The target is a RusA family crossover junction endodeoxyribonuclease from Clostridia, possibly a single domain of it.

Target sequence: MAKFKPSEPYKSGVRLITKWCFPRGKHQDGEYRTTKPDTDNLQKMLKDCMTALGFWSDDAFVASEICEKFWAEVSGIYIKVEML

Starting nanobody (VHH), numbered sequentially along the chain: QVQLQESGGGLVQAGGSLRLSCAASGGSSIFLTEAWFRQAPGKAREFAAGIATITGKADYEDSVKGRFTISRDNAKNTMYLQMNSLKPEDTAVYYCAASDEYFTGGRFFADFYDYWGKGTQVTVSS

The predicted pose of the binder on its target:
Amino acid sequence: MAKFKPSEPYKSGVRLITKWCFPRGKHQDGEYRTTKPDTDNLQKMLKDCMTALGFWSDDAFVASEICEKFWAEVSGIYIKVEML
Amino acid sequence: QVQLQESGGGLVQAGGSLRLSCAASGGSSIFLTEAWFRQAPGKAREFAAGIATITGKADYEDSVKGRFTISRDNAKNTMYLQMNSLKPEDTAVYYCAASDEYFTGGRFFADFYDYWGKGTQVTVSS
Repeated sequence: MAKFKPSEPYKSGVRLITKWCFPRGKHQDGEYRTTKPDTDNLQKMLKDCMTALGFWSDDAFVASEICEKFWAEVSGIYIKVEML
Repeated sequence: QVQLQESGGGLVQAGGSLRLSCAASGGSSIFLTEAWFRQAPGKAREFAAGIATITGKADYEDSVKGRFTISRDNAKNTMYLQMNSLKPEDTAVYYCAASDEYFTGGRFFADFYDYWGKGTQVTVSS
């Protein structure tokens, strides 16, 4: 049973923008991280999570992805979703 | 244009409860971070409760912990604030806020949010 009845056969795609910021240690703040983990693994994990949470019905709607890995003074994950 | 609208405010006696709602309208929206801020007369607007939809983590200002509960109904695209055991010091205009961004720790700061409701008055009589 659907919780929401779609009113249209199409939905806008989205652009998913991520910056994965790791604790820098000896690296400079803002330096690109070029060691594991791989960006495709990070994005798969995030998109699986967001699909399960209901941000979209199918991750095929993620038509654009920008993923960057950094060493950073302030560690964490930045995420932005833009409607296309 | 995405617009936020609060509802559920009003006058209540100390010890009572209110449930605030924040609904989004005006097109498709995907909010990653949402919060309630409040502004008492003569004071700055301050964080009360926030939720990050990615992590499901809710955070509360110390004076409301255990009394207020923030939640979200994704099907209705509506955020709620259940306020129990209300005290006169909870009297304020309550604003809902939303962002299409998430950043670790960002939910506490008013500058993080681009979408704001107009506010709903909550008055707790002694």

All structures and binding effects described here come from computation, not from measurement.

The first candidate carries Y102K in CDR3. The binder's Tyr102 lies against Ile77 and Ile79 on a target strand, and its backbone hydrogen-bonds to that of Ile79. Modeling suggests that with Y102K the binder loses much of its affinity. No reliable bound arrangement emerges, so there are no new contacts to read. A flexible, charged lysine is probably a poor substitute for a ring covering two isoleucines.

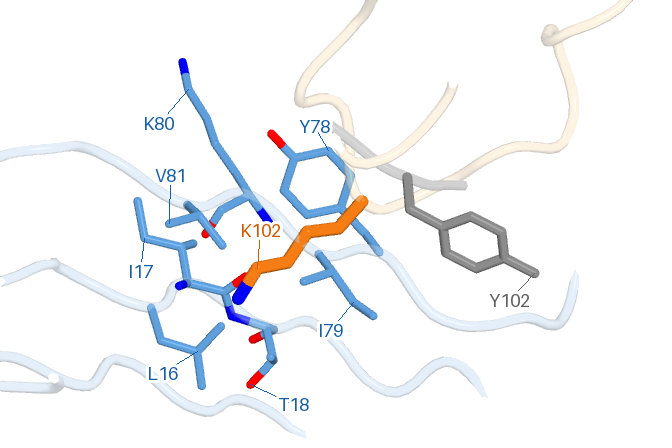
Y102K overlaid on the earlier pose near target Tyr78, Ile79 and Lys80, with the old side chain in gray, the new one in orange and target residues in blue. Dashes in these pictures mark polar contacts in a single prediction; a bond that most other predictions lack is treated as absent in the text.

Y102D puts a short, acidic side chain in place of the same tyrosine over target Ile77 and Ile79. This candidate is predicted to underperform the working design, still the starting nanobody. Its placement is also uncertain. Since both signs of charge fare badly, the likely trouble is having a charge where a nonpolar surface needs covering.

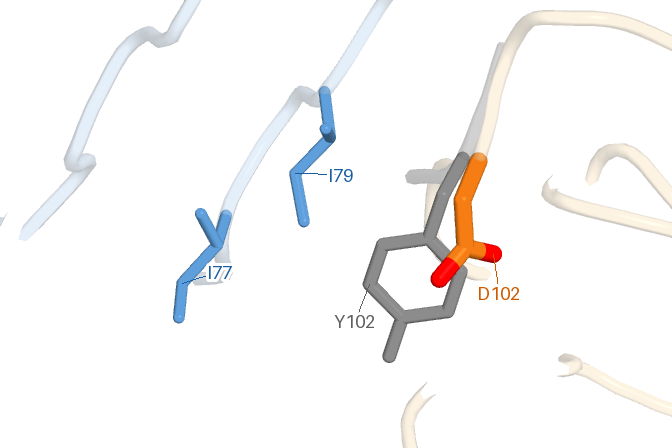
Y102D with target Ile77 and Ile79.

Y102R replaces that ring with arginine, which has a long chain and a flat, charged tip. The mutation sharply lowers predicted affinity. Again the model cannot settle on a complex. Arginine's reach apparently does not make up for its charge beside the isoleucines, and Tyr102 stays.

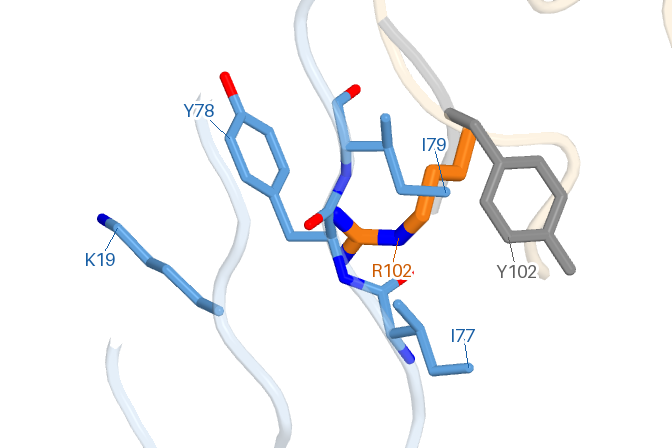
Y102R overlaid on the earlier pose near target Lys19, Ile77, Tyr78 and Ile79.

One position along CDR3, F103W enlarges a phenylalanine that touches target Val74, Ile77 and Tyr78. When it is introduced into the working design, predicted binding improves. Trp103 keeps Ile77 and Tyr78 and trades Val74 for Cys21 and Gly76. The broader indole probably covers more of the strand, where glycine's lack of a side chain leaves room for a flat ring. F103W is carried forward.

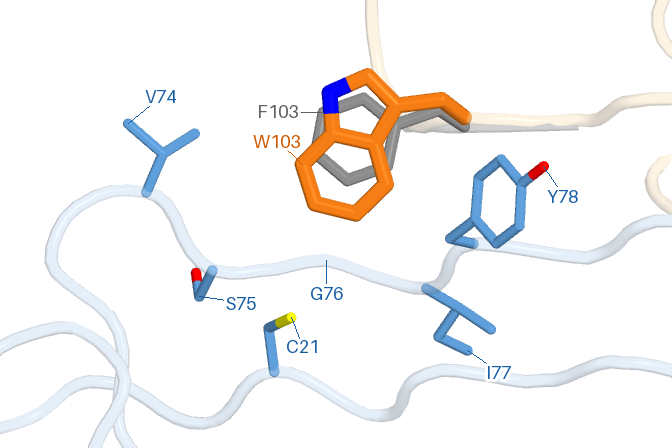
F103W with target Cys21, Val74, Gly76, Ile77 and Tyr78.

S28R changes a CDR1 serine that only grazes target Met83. With this mutation, the modeled complex is about as tight as before. Arg28 rests against Met83 but also brings its positive charge close to target Lys11. The added contact and the repulsion may cancel, and the working design keeps Ser28.

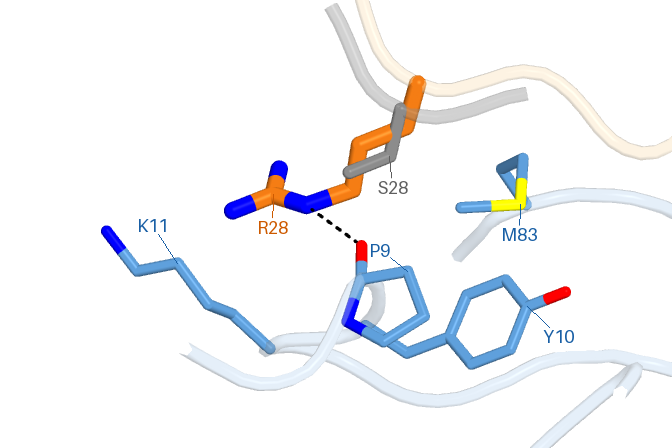
S28R with target Lys11 and Met83.

E101N alters a CDR3 glutamate that hydrogen-bonds to target Tyr78 and lies along both Tyr78 and Lys80. Modeling suggests a large loss of affinity. Asn101 still touches both residues, but the hydrogen bond is gone, as is a negative charge that plausibly complements Lys80. Elsewhere, the binder's Leu32 leaves target Lys80 and its Ile54 leaves Ile79. A new contact from Trp103 to target Ser75 and a backbone hydrogen bond from Thr104 to target Ile77 evidently do not compensate.

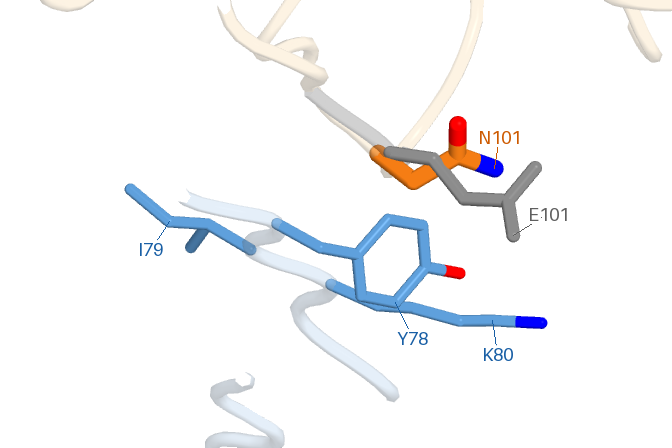
E101N with target Tyr78, Ile79 and Lys80.

T104S removes a methyl group from a CDR3 threonine that, in the working design, just brushes target Gly76 and Ile77. The binder carrying it is predicted to outperform the working design. Ser104 hydrogen-bonds to the backbone of Ile77 through both its own backbone and its hydroxyl. The unbranched side chain probably lets the loop settle closer and extend its pairing with the target strand. T104S joins F103W in the working design.

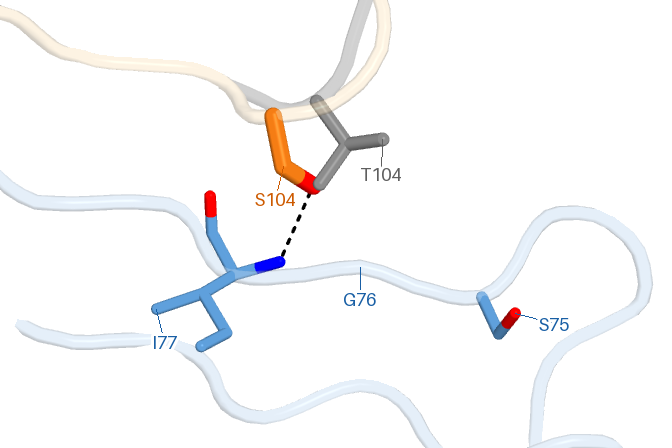
T104S with target Ser75, Gly76 and Ile77.

In CDR1, L32F swaps in an aromatic ring for a leucine nestled among target Phe55, Ile79, Lys80 and Val81. This mutation lowers predicted affinity by a wide margin. The candidate yields no trustworthy pose, which leaves the cause uncertain. Phenylalanine suits the largely hydrophobic surroundings chemically, but it may be too bulky and rigid for the space that leucine fills.

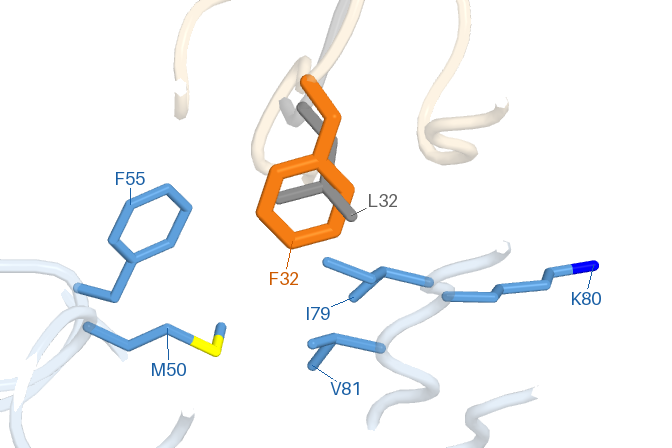
L32F with target Met50, Phe55, Ile79, Lys80 and Val81.

S29L places a hydrophobic side chain at another CDR1 serine that makes only glancing contact with target Met83. When it is introduced into the working design, predicted binding weakens. Leu29 finds no lasting partner on the target. The contacts do not explain the loss, though an exposed leucine could disturb the loop. Ser29 is retained.

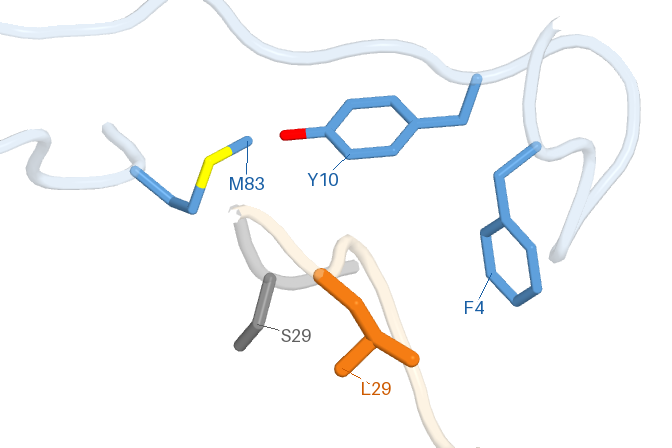
S29L with target Phe4, Tyr10 and Met83.

W103Y exchanges one aromatic residue for another in CDR3, where Trp103 now spans target Ser75, Gly76, Ile77 and Tyr78. The modeled complex is much weaker. Tyr103 reaches only Tyr78, and the binder's Ser104 loses its hydrogen bonds to Ile77, although Tyr102 gains contact with that isoleucine. The indole seems to hold this end of the loop against the strand. Phenylalanine also reached further along the strand than tyrosine does, so the hydroxyl may be a problem in addition to the smaller ring.

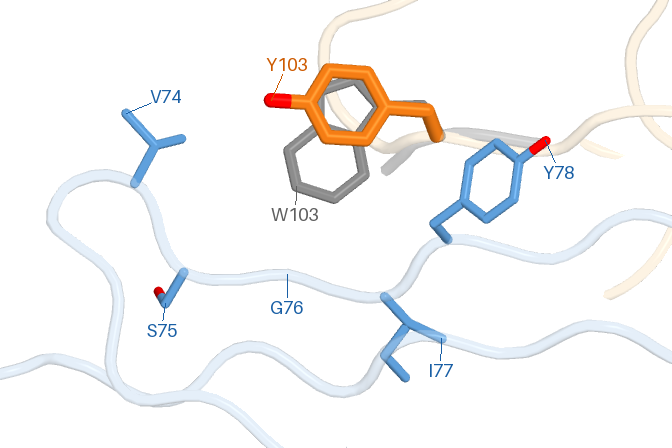
W103Y with target Val74, Ser75, Gly76, Ile77 and Tyr78.

W103Q puts a flexible amide in place of the indole lying across target Ser75 to Tyr78. Modeling suggests that the binder loses affinity. It adopts a different pose, in which Gln103 has no consistent contact with the target. This fits a role for the large ring in positioning CDR3, though the contacts do not show why glutamine costs less than tyrosine. Trp103 stays.

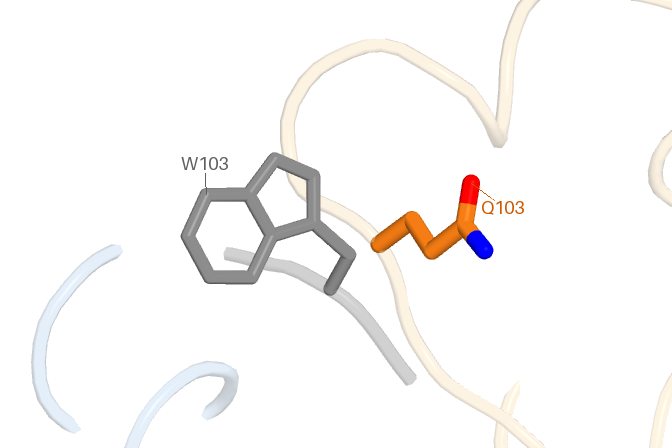
W103Q, with the earlier binder overlaid on the candidate's pose and no target residue drawn.

T55D adds a negative charge in CDR2, at a threonine with no persistent target contact. This candidate is predicted to bind better than the working design. Asp55 has no stable partner either, so direct contacts cannot account for the gain. An effect on the loop's shape is possible, as is a longer-range attraction to the target's lysine-rich N-terminal segment. T55D is carried forward.

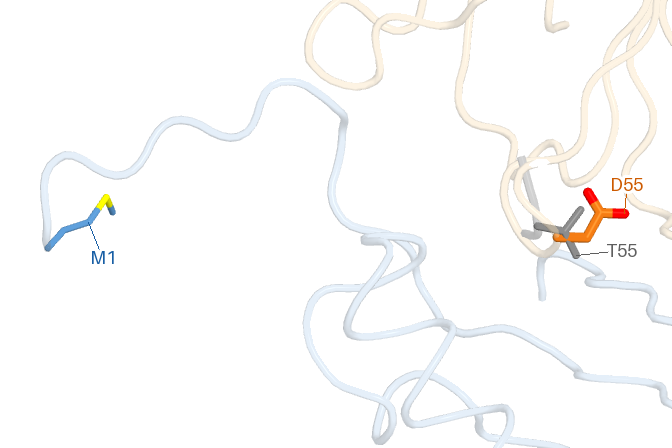
T55D with target Met1.

E101I puts a branched hydrocarbon in place of the CDR3 glutamate that hydrogen-bonds to target Tyr78 and lies beside Lys80. The mutation lowers predicted affinity. Ile101 touches both residues but offers neither a hydrogen bond nor a charge. Together with E101N, this suggests that contact alone is not enough here. Isoleucine may be the milder loss because it favors a strand conformation more than asparagine does.

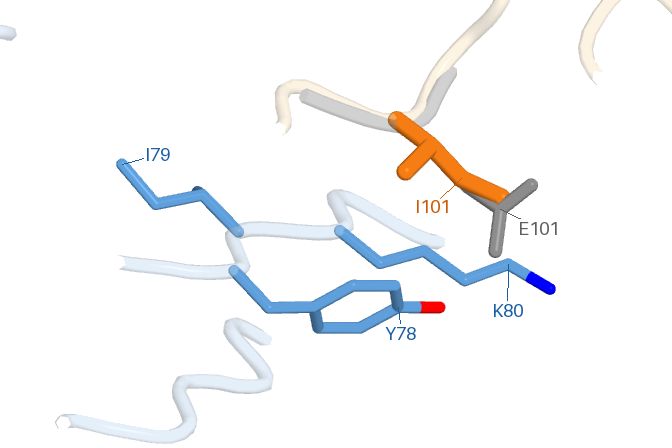
E101I with target Tyr78, Ile79 and Lys80.

The next candidate combines T53L in CDR2 with D100N in CDR3. The binder's Thr53 touches the target's Leu53 and Phe55, while its Asp100 lies against target Lys80 and pairs backbone to backbone with Val81. When both mutations enter the working design, predicted binding improves.

The pose shifts. The binder's new Leu53 sits against target Phe4 and Phe55, and its framework residue Asn74 meets target Lys3 and Phe4. Asn100 keeps the aspartate's contacts and adds a side-chain hydrogen bond to the Val81 backbone, plausibly because an amide can donate where a carboxylate cannot. Either the leucine's packing or the extra bond could help, and neither is tested alone. Both mutations are carried forward.

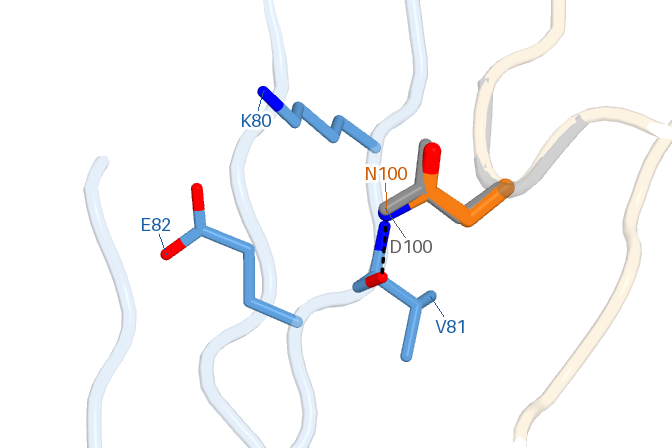
D100N with target Lys80, Val81 and Glu82.

L32F comes next in combination with E101Q. The binder's Leu32 contacts target Phe55, Ile79 and Val81, and its Glu101 still hydrogen-bonds to Tyr78 alongside Lys80. With the two mutations, the modeled complex is far weaker. Gln101 preserves the hydrogen bond and contacts but gives up the charge. Phe32 keeps the leucine's partners and adds target Met50, while the binder's Ile54 loses Met50 and Ile79, as if crowded out by the ring. L32F was already damaging alone and may explain much of the loss, but the effect of E101Q cannot be separated.

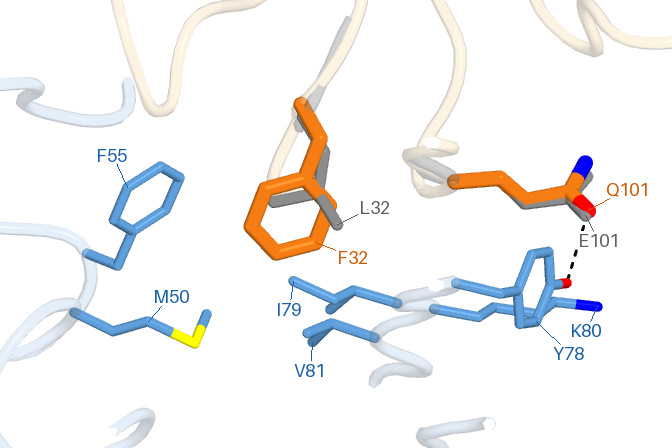
L32F and E101Q with target Met50, Phe55, Tyr78, Ile79, Lys80 and Val81.

N100R lengthens and charges the CDR3 residue that touches target Lys80 and hydrogen-bonds to Val81 through both backbone and side chain. Modeling suggests that the binder roughly retains its affinity. Arg100 keeps the backbone pairing, gives up the side-chain bond and the Lys80 contact, and lies against Val81 and Met83. The backbone bond, shared by aspartate, asparagine and arginine, may matter more than the side chain here. The working design keeps Asn100.

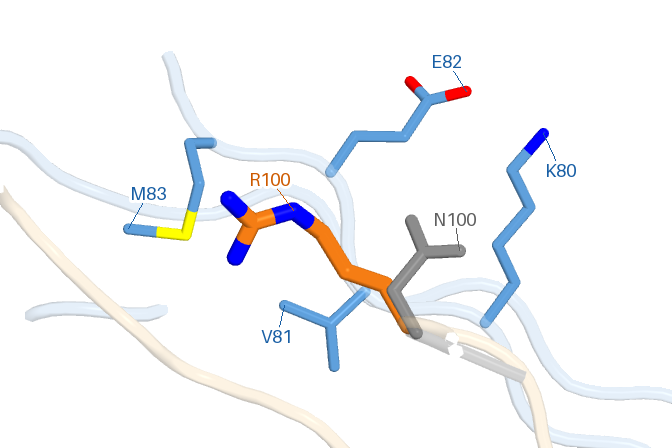
N100R with target Lys80, Val81, Glu82 and Met83.

Another candidate pairs D55N in CDR2 with Y102R in CDR3. The binder's Asp55 now grazes target Met1, and its Tyr102 covers Ile79 while pairing with that residue's backbone. This candidate is predicted to fall far short of the working design. No dependable pose is found. Y102R alone behaved the same way earlier and is the likely main cause, so little can be concluded about D55N. Neither mutation is kept.

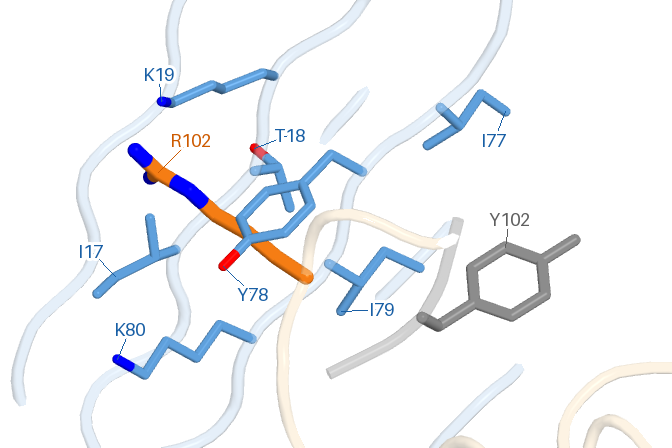
Y102R overlaid on the earlier pose near target Lys19, Ile77, Tyr78, Ile79 and Lys80.

The best design overall carries T53L, T55D, D100N, F103W and T104S. It is predicted to bind far better than the starting nanobody, and its interface is modeled with confidence.

Final sequence: QVQLQESGGGLVQAGGSLRLSCAASGGSSIFLTEAWFRQAPGKAREFAAGIALIDGKADYEDSVKGRFTISRDNAKNTMYLQMNSLKPEDTAVYYCAASNEYWSGGRFFADFYDYWGKGTQVTVSS

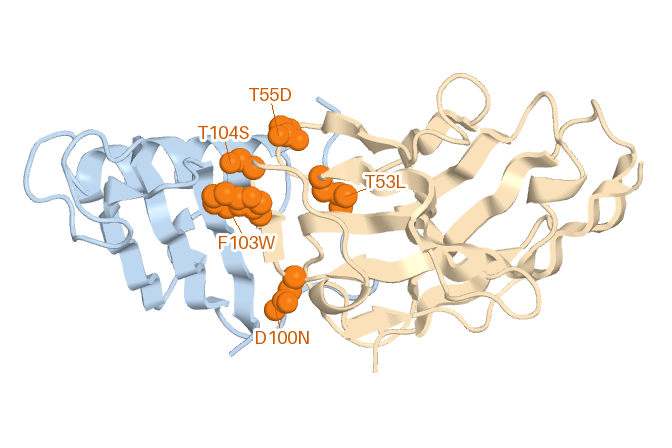
The final complex, with the target in pale blue, the binder in pale orange and the side chains that differ from the start as orange spheres.

The predictions favor a binder whose CDR3 runs along the target strand from Gly76 to Val81, with positions 100, 102 and 104 pairing to the backbones of Val81, Ile79 and Ile77. On the binder, position 100 accepts asparagine or arginine. Position 101 does best with glutamate, facing target Tyr78 and Lys80. Position 102 favors tyrosine over every charged residue tried, 103 favors the broad ring of tryptophan, and 104 favors a small serine that can reach the target backbone.

Beside the strand, the favored design covers the hydrophobic patch formed by target Met50, Phe55, Ile79, Val81 and Met83 with the aliphatic binder residues Ile30, Leu32, Leu53 and Ile54. The binder's Leu53, Arg72 and Asn74 also meet target Phe4, and its Asn74 and Gly27 hydrogen-bond to target Ala2 and Ser7, respectively. These contacts are not tested individually. Aspartate is favored at binder position 55 for reasons that remain unclear.

The predictions argue against a charge at binder position 102, a neutral replacement for Glu101, a smaller or more polar side chain at 103, and phenylalanine at 32. At the edge of the interface, they show no benefit from arginine at 28 and a cost for leucine at 29.